# Fitting an antibody to an arginine-rich site on an XRE family regulator

Arginines crowd one helical stretch of this XRE family transcriptional regulator from Microbacteriaceae, with acidic residues, amides and a small hydrophobic patch nearby. An antibody Fv binding here must displace water from many polar groups while negotiating charges of both signs.

Target sequence: MPEPSSEASRILGDRLRRRRRQLSLNQEAVAHRAGLNVSNYARIERGHGNPTFHTLIRLAAVLGLEPGELMSGFSAEHLPEPRGGPETVLIRRLR

Starting Fv: VH: QVQLVQSGAEVKKPGASVKVSCKAFGYTFTDYEIHWVRQAPGQGLEWVGWIAPSDGYSRYAQKFQGRVTMTRDTSISTAYMELSRLRSDDTAVYYCARFVDGGTENYFDYWGQGTMVTVSS VL: DIQMTQSPSSVSASVGDRVTIACQASQSVKKWLNWYQQRPGKAPQLLIYKASNLHSGVPSRFSGSGSGTDFTLTINSLQPEDFATYYCQQSFKNPYTFGGGTKLEIK

Co-folded model of the target and the binder:
């Protein structure tokens, strides 16, 4: 199982999957309504996507959520360390 | 190896309740939905409902609404289905199945061995 | 609910025969149609998903086709282990309903 792109991407994907399943929708149904192809949406759910701000808004609308619900609780700690960044207390995930 | 192991056969009288267990092995229990499907003797497959082990969210076929409750205990990787106010036409084999969900996948890949529930006077 | 109708309800055939089983949905399920095989006394096993994709380990003599409302399962050159009951199932919309089954019997 490939690892997520970041902790933020993993959390977002989990939130999307959970809400979609509560609505009894498959991935194709959500992707279609959000103007995405199924493979791109599936990547976002698996934590391998970095969706645009517009895509987040459309997904929230399709899923009957406020965009803020998708974004709650995120911080820079959920992202990879910036290129060339100094040593910082970050969560690192290595395979 | 992915495996779902169900509790043993049950014999019940009309009006009683039954609770069937389904213990998961070989995968992360909270990553997949567990669905319940039953099969009356000599009959086809009938979907009963599902549970998400991660948060306990469940949904039932309308036919069973009000009589079925699906729960889980994540500490022992076990899902449960309880059916109340049993009738003779609830006599069936009850299966649990793992649901795979994805861009090209939307199916049951592993099934428990089945639990025979017999309702007789 | 989306109703799934299978035909025939049973078929008798010999080893080596080709058999085709039909499944019809009451409304479009696009390609979200699965086939399961159930041997006597056993749980069902996934055979084909999304109309035409073979599940891992399924012999190539099995194939599926269709989209929308009409689907078929074809078994080329029947083997002794293929005598079982076959179910279609839509996975487009909850509740994920099954067809009534097609029992394949040895002639």
């Amino acid at each position: 199982m490939p690892e997520p792109s970041s902790e933020a991407s993993r959390i977002l994907g989990d939130r999307l999957r959970r809400r979609r399943r509560q609505l009894s929708l498959n991935q194709e149904a959500v992707a279609h309504r959000a103007g995405l192809n199924v493979s791109n949406y599936a990547r976002i759910e698996r934590g391998h996507g970095n969706p645009t701000f517009h895509t987040l808004i459309r997904l929230a609308a399709v899923l009957g959520l406020e965009p803020g619900e998708l974004m709650s609780g995120f911080s820079a700690e959920h992202l990879p360390e910036p290129r060339g960044g100094p040593e910082t207390v970050l969560i690192r995930r290595l395979r | 190896q992915v495996q779902l192991v169900q509790s043993g056969a049950e014999v019940k009288k009309p009006g009683a309740s039954v609770k069937v267990s389904c213990k998961a092995f070989g995968y992360t229990f909270t990553d997949y939905e567990i669905h319940w499907v039953r099969q009356a003797p000599g009959q086809g497959l009938e979907w009963v409902g599902w549970i998400a082990p991660s948060d306990g969210y469940s949904r039932y076929a309308q036919k069973f609404q009000g009589r079925v409750t699906m729960t889980r205990d994540t500490s022992i990787s076990t899902a449960y289905m309880e059916l109340s106010r049993l009738r003779s036409d609830d006599t069936a084999v009850y299966y649990c199945a793992r649901f795979v969900d994805g861009g090209t996948e939307n199916y049951f890949d592993y099934w428990g061995q089945g639990t025979m529930v017999t309702v007789s006077s | 609910d989306i109703q799934m109708t299978q035909s025939p309800s049973s078929v008798s055939a010999s080893v080596g025969d080709r058999v085709t089983i039909a499944c019809q949905a009451s409304q479009s399920v696009k390609k979200w149609l699965n086939w399961y095989q159930q041997r006597p006394g056993k749980a069902p096993q996934l055979l084909i998903y999304k109309a035409s994709n073979l599940h891992s380990g399924v012999p190539s003599r099995f194939s599926g086709s269709g989209s929308g409302t009409d689907f078929t399962l074809t078994i080329n050159s029947l083997q002794p282990e293929d005598f079982a009951t076959y179910y279609c199932q839509q996975s487009f919309k909850n509740p994920y309903t099954f067809g009534g089954g097609t029992k394949l019997e040895i002639k």

All structures and binding outcomes here are computed, and none has been checked by experiment. Numbering runs sequentially along each chain. Each variant is compared with the template, the best design so far.

## Heavy-chain S54->K + Y57->L

In silico, S54->K + Y57->L improves affinity over the starting template. Heavy-chain S54 only grazes target R18, whereas lysine forms a salt bridge with target D14, despite lying near the positive R17. Heavy-chain Y57 rests against target Q22, and leucine covers both Q22 and R21.

Nearby, heavy-chain R59 trades a hydrogen bond to target S24 for packing against Q22, while heavy-chain E33 and F99 lose their packing against target R21. Either mutation could be responsible for the gain, and both enter the template.

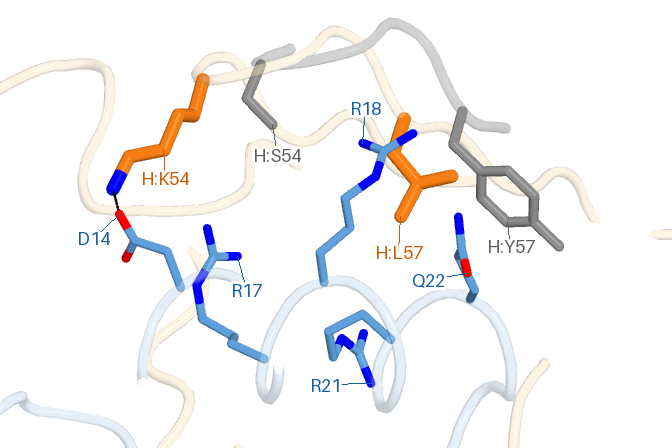
Heavy-chain S54->K + Y57->L, with old side chains gray, new ones orange, and target D14, R17, R18, R21 and Q22 blue. Dashes in these pictures mark polar contacts in a single prediction; the description keeps to bonds found in a majority of the models.

## Heavy-chain L57->I

Predicted binding is severely impaired by L57->I. Leucine lies against target R21 and Q22, but the isoleucine variant cannot be placed reliably. The two residues are isomers, so shape is the likely issue: branching closer to the backbone may spoil the fit. Leucine stays.

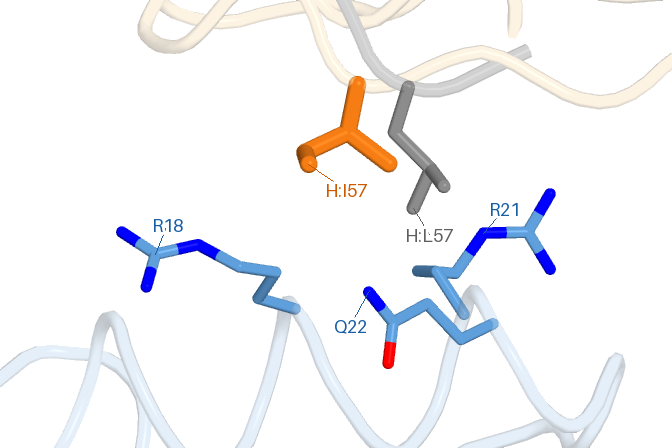
Heavy-chain L57->I beside target R18, R21 and Q22.

## Light-chain W32->Y

With W32->Y introduced, binding is expected to improve. Tryptophan presses against target N26 and E28 and hydrogen-bonds to E28. Tyrosine keeps that bond and the N26 contact, giving up the packing against E28.

Elsewhere, light-chain K30 gains a salt bridge to target E28, light-chain F92 a backbone hydrogen bond to target N26, and heavy-chain T104 a contact with target V38. The smaller ring may let neighboring loops settle closer. Y32 joins the template.

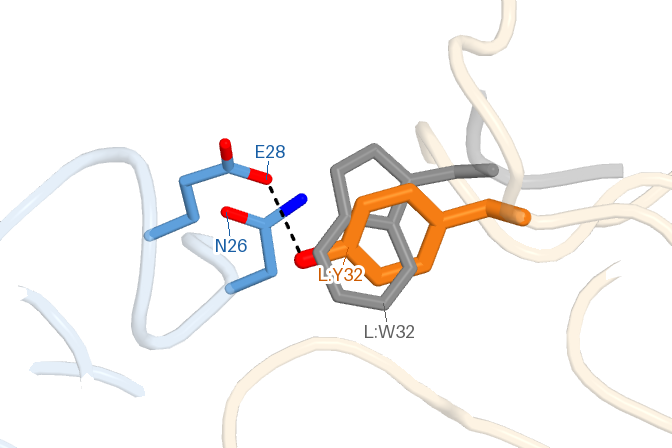
Light-chain W32->Y beside target N26 and E28.

## Heavy-chain A52->N + light-chain S91->A

Computed affinity declines with A52->N + S91->A. Heavy-chain A52 brushes target R17, while asparagine finds no lasting partner. Light-chain position 91 makes no stable target contact in either form.

Heavy-chain K54 and T104 gain packing against target D14 and E28, respectively, but K54 also approaches the positive target R10. Repulsion may contribute, though the contacts offer no clear explanation. Neither mutation is kept.

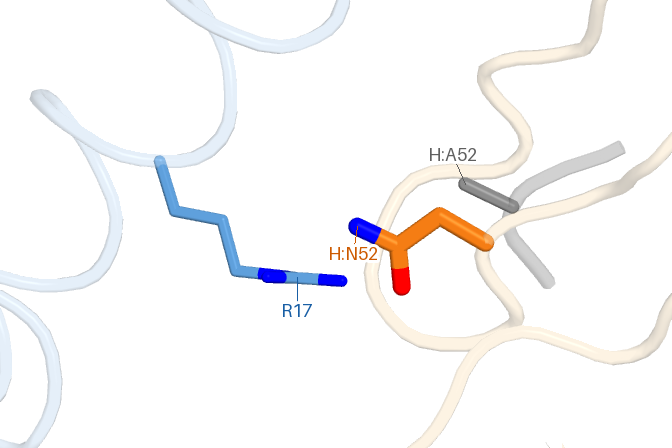
Heavy-chain A52->N near target R17.

## Heavy-chain T104->I + light-chain K30->G

Modelled binding is greatly impaired in the T104->I + K30->G variant. In the template, threonine touches target V38 and lysine pairs with target E28. Glycine cannot make that salt bridge, and isoleucine replaces a hydroxyl with added hydrocarbon. No dependable complex emerges, and the two effects cannot be separated. The template stands.

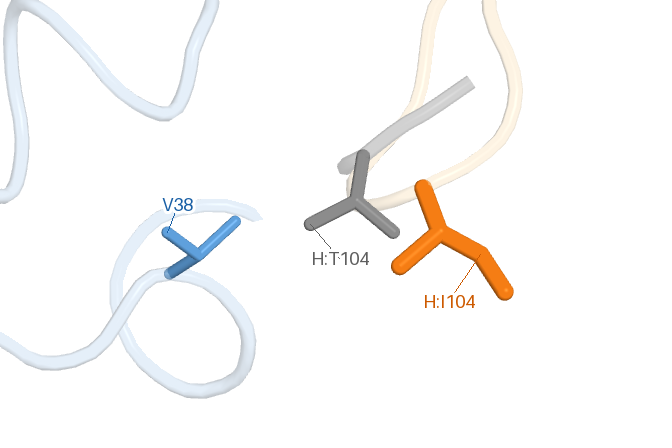
Heavy-chain T104->I beside target V38.

## Heavy-chain G103->Y

If G103->Y is introduced, binding is predicted to weaken. Tyrosine preserves glycine's backbone hydrogen bond to target Q27 and adds packing against V38 and S39. However, heavy-chain T104 loses target V38, and light-chain F92 loses its backbone bond to target N26. The ring seems to win its contacts at the expense of others, and it is dropped.

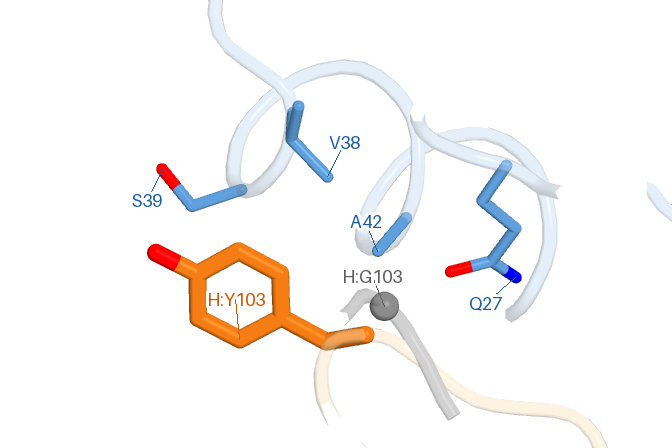
Heavy-chain G103->Y with target Q27, V38, S39 and A42.

## Light-chain N94->R

In silico, affinity falls sharply with N94->R. Asparagine sits against target S24, and the arginine variant has no trustworthy binding geometry. A long, positive side chain near target R21 plausibly brings repulsion or crowding. The template is unchanged.

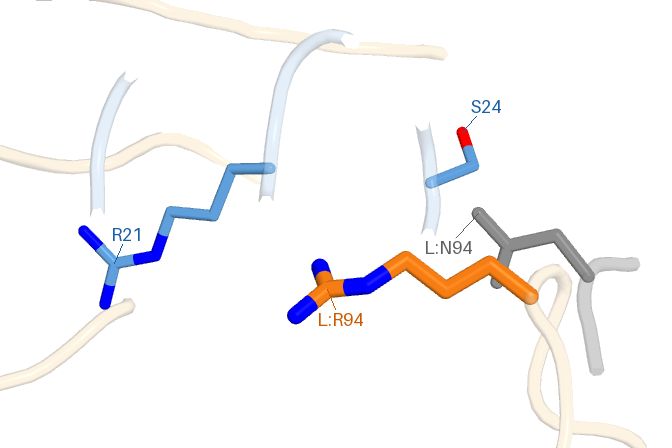
Light-chain N94->R near target R21 and S24.

## Heavy-chain G103->P + N106->L

Binding-wise, G103->P + N106->L is a predicted improvement. Proline has no backbone NH to donate, and it exchanges glycine's hydrogen bond to target Q27 for packing against A42. The backbones of heavy-chain D101 and G102 now bond to target Q27 instead. Heavy-chain position 106 only skims target N26 before and after.

Proline may hold the loop in a useful shape, although this variant does not isolate its effect. Both mutations are carried forward.

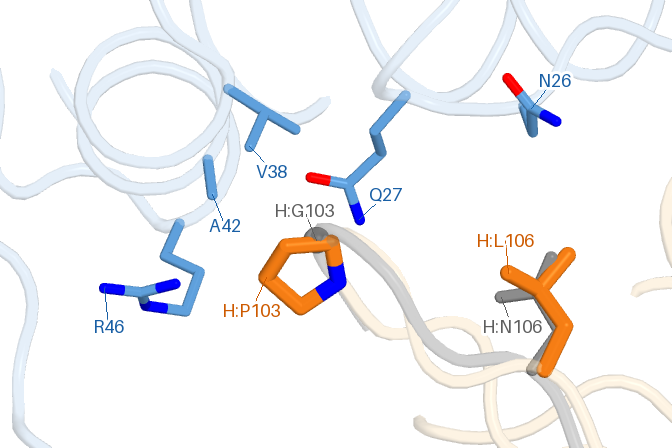
Heavy-chain G103->P + N106->L with target N26, Q27, V38, A42 and R46.

## Heavy-chain E33->W

Introducing E33->W is expected to weaken binding drastically. Glutamate forms a salt bridge with target R21, which a bulky, neutral indole cannot reproduce. The variant yields no convincing complex, so lost charge pairing and crowding are only inferences. E33 stays.

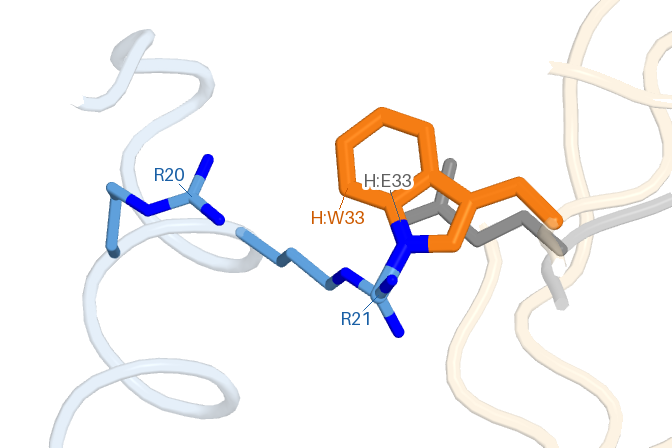
Heavy-chain E33->W near target R20 and R21.

## Heavy-chain P103->V + light-chain K30->R

Computed affinity for P103->V + K30->R drops below the template's. Arginine maintains lysine's salt bridge to target E28, and valine touches target V38 as well as A42. Yet heavy-chain D101 loses its backbone bond to target Q27. Loop shape may matter more than added packing, though either mutation could be at fault. Both are set aside.

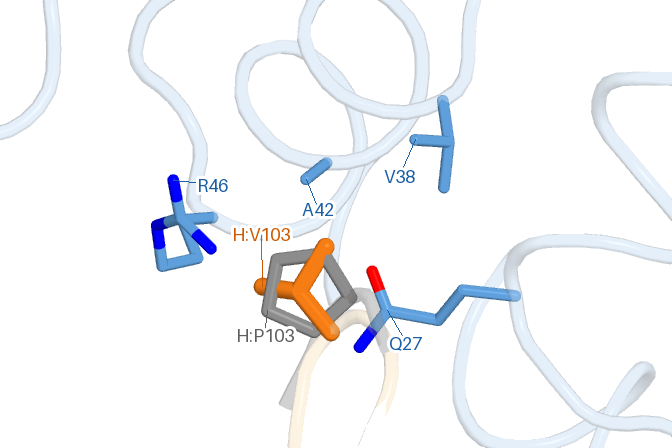
Heavy-chain P103->V with target Q27, V38, A42 and R46.

## Heavy-chain P103->L

Predicted binding suffers badly with P103->L. Proline fits against target A42, while the leucine variant cannot be positioned with confidence. Leucine may be too long for this spot, and it also releases the backbone constraint. Proline remains.

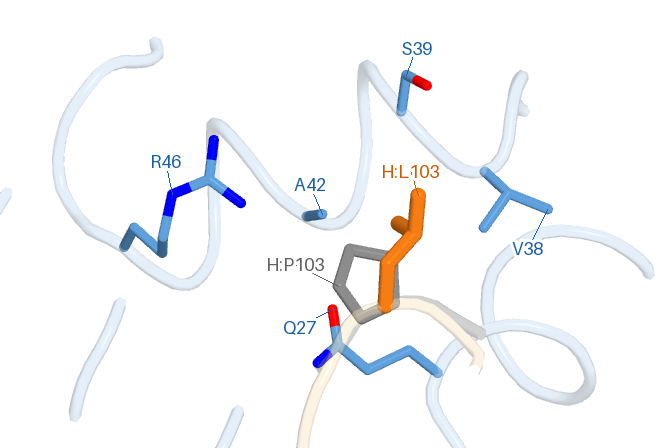
Heavy-chain P103->L with target Q27, V38, S39, A42 and R46.

## Light-chain N94->E

With N94->E in place, binding is predicted to strengthen. In the current template, asparagine touches and hydrogen-bonds to target S24. Glutamate keeps the hydrogen bond and adds a salt bridge to target R21, while heavy-chain R59 shifts its packing from target Q22 to S24.

Charge complementarity would explain both this gain and the loss with arginine here. E94 enters the template.

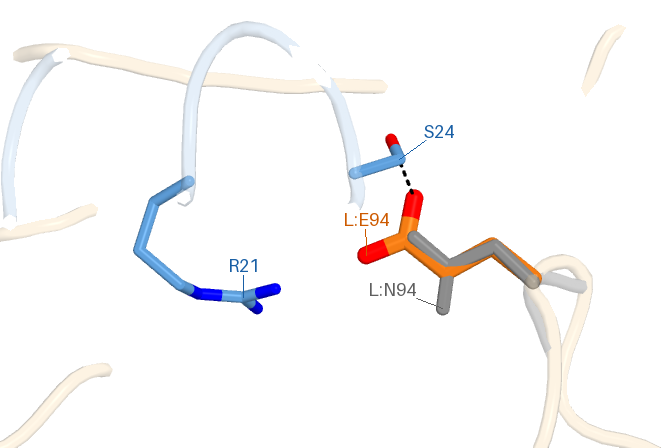
Light-chain N94->E beside target R21 and S24.

## Light-chain F92->Y

In silico, the F92->Y variant's affinity is about level with the template's. Both residues make only glancing contact with target N26, so the added hydroxyl appears to have little to do. F92 is retained.

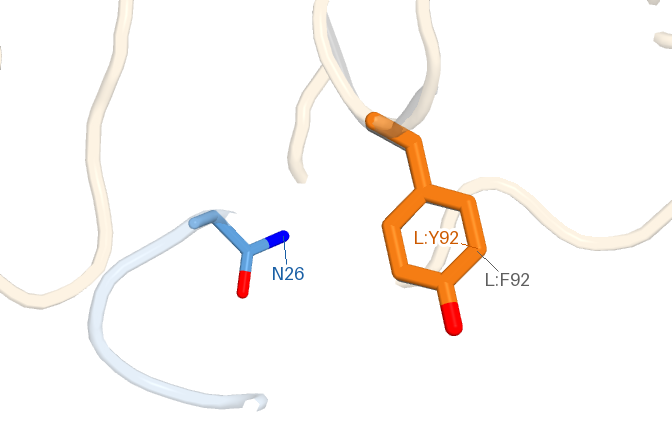
Light-chain F92->Y near target N26.

## Heavy-chain D55->P

Modelled binding is impaired by D55->P. Aspartate both lies against target R18 and forms a salt bridge with it, and proline keeps only the packing. Heavy-chain L57 and R59 lose their packing against target R18 and S24, respectively, and heavy-chain K54 now neighbors target R10 instead of R17. The missing charge pair is a likely cause, perhaps alongside a shifted loop. D55 stays.

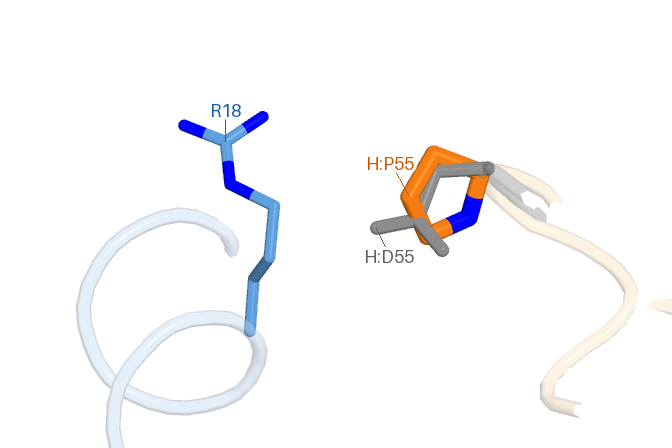
Heavy-chain D55->P beside target R18.

## Heavy-chain P103->L with light-chain E94 present

If P103->L is introduced into the updated template, binding is again expected to weaken greatly. No reliable arrangement replaces proline's fit against target A42. The added salt bridge from light-chain E94 apparently cannot compensate, and proline is kept.

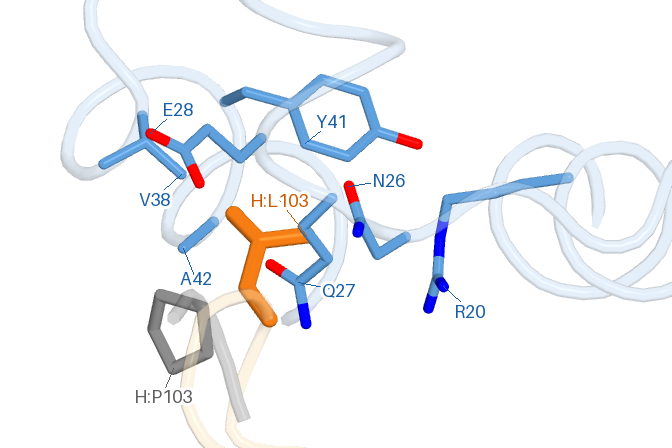
Heavy-chain P103->L, overlaid on the earlier design's pose, with target R20, N26, Q27, E28, V38, Y41 and A42.

## Heavy-chain F99->S + G102->P

Computed affinity declines steeply with F99->S + G102->P, and no credible complex is found. In the template, F99 hardly reaches target R21, while the G102 backbone hydrogen-bonds to target Q27. Proline could disrupt that bond or distort the turn, and serine could remove aromatic support from the loop. Neither effect is isolated, and neither mutation is kept.

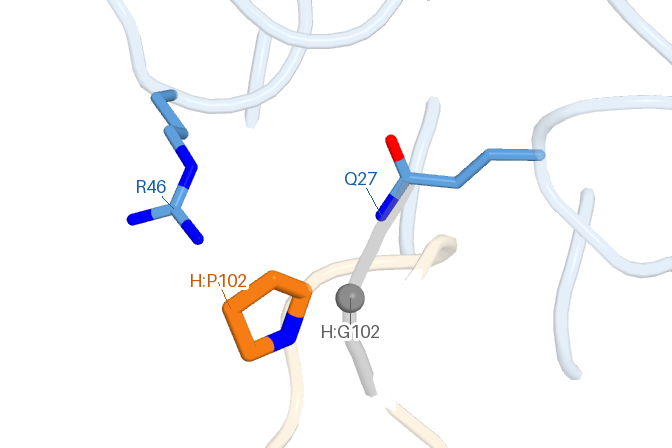
Heavy-chain G102->P, overlaid on the earlier design's pose, with target Q27 and R46.

## What this target wants from a binder

The best design combines heavy-chain S54->K + Y57->L + G103->P + N106->L with light-chain W32->Y + N94->E. Its interface is confidently modelled, and its predicted binding is far better than the starting Fv's.

Final Fv: VH: QVQLVQSGAEVKKPGASVKVSCKAFGYTFTDYEIHWVRQAPGQGLEWVGWIAPKDGLSRYAQKFQGRVTMTRDTSISTAYMELSRLRSDDTAVYYCARFVDGPTELYFDYWGQGTMVTVSS VL: DIQMTQSPSSVSASVGDRVTIACQASQSVKKYLNWYQQRPGKAPQLLIYKASNLHSGVPSRFSGSGSGTDFTLTINSLQPEDFATYYCQQSFKEPYTFGGGTKLEIK

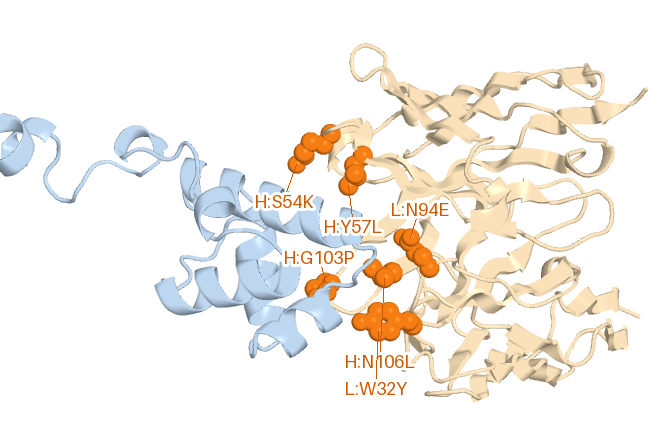
The final complex, with the target pale blue, the binder pale orange, and side chains that differ from the start as orange spheres.

The predictions favor acidic partners for the target's arginines: heavy-chain E33 and light-chain E94 for R21, heavy-chain D55 for R18, and heavy-chain D101 for R20. In turn, target D14 pairs with heavy-chain K54, and target E28 with light-chain K30 and the hydrogen-bonding Y32.

They also favor closely fitted packing. Heavy-chain W50 lays an aromatic ring against target R21, and leucine at heavy-chain 57 spans target R18, R21 and Q22. Compact heavy-chain P103 and T104 cover target A42 and V38, while the preceding backbone bonds to target Q27.

The models argue against removing the acids at heavy-chain 33 and 55, placing arginine at light-chain 94, using isoleucine at heavy-chain 57, or adding bulk at heavy-chain 103.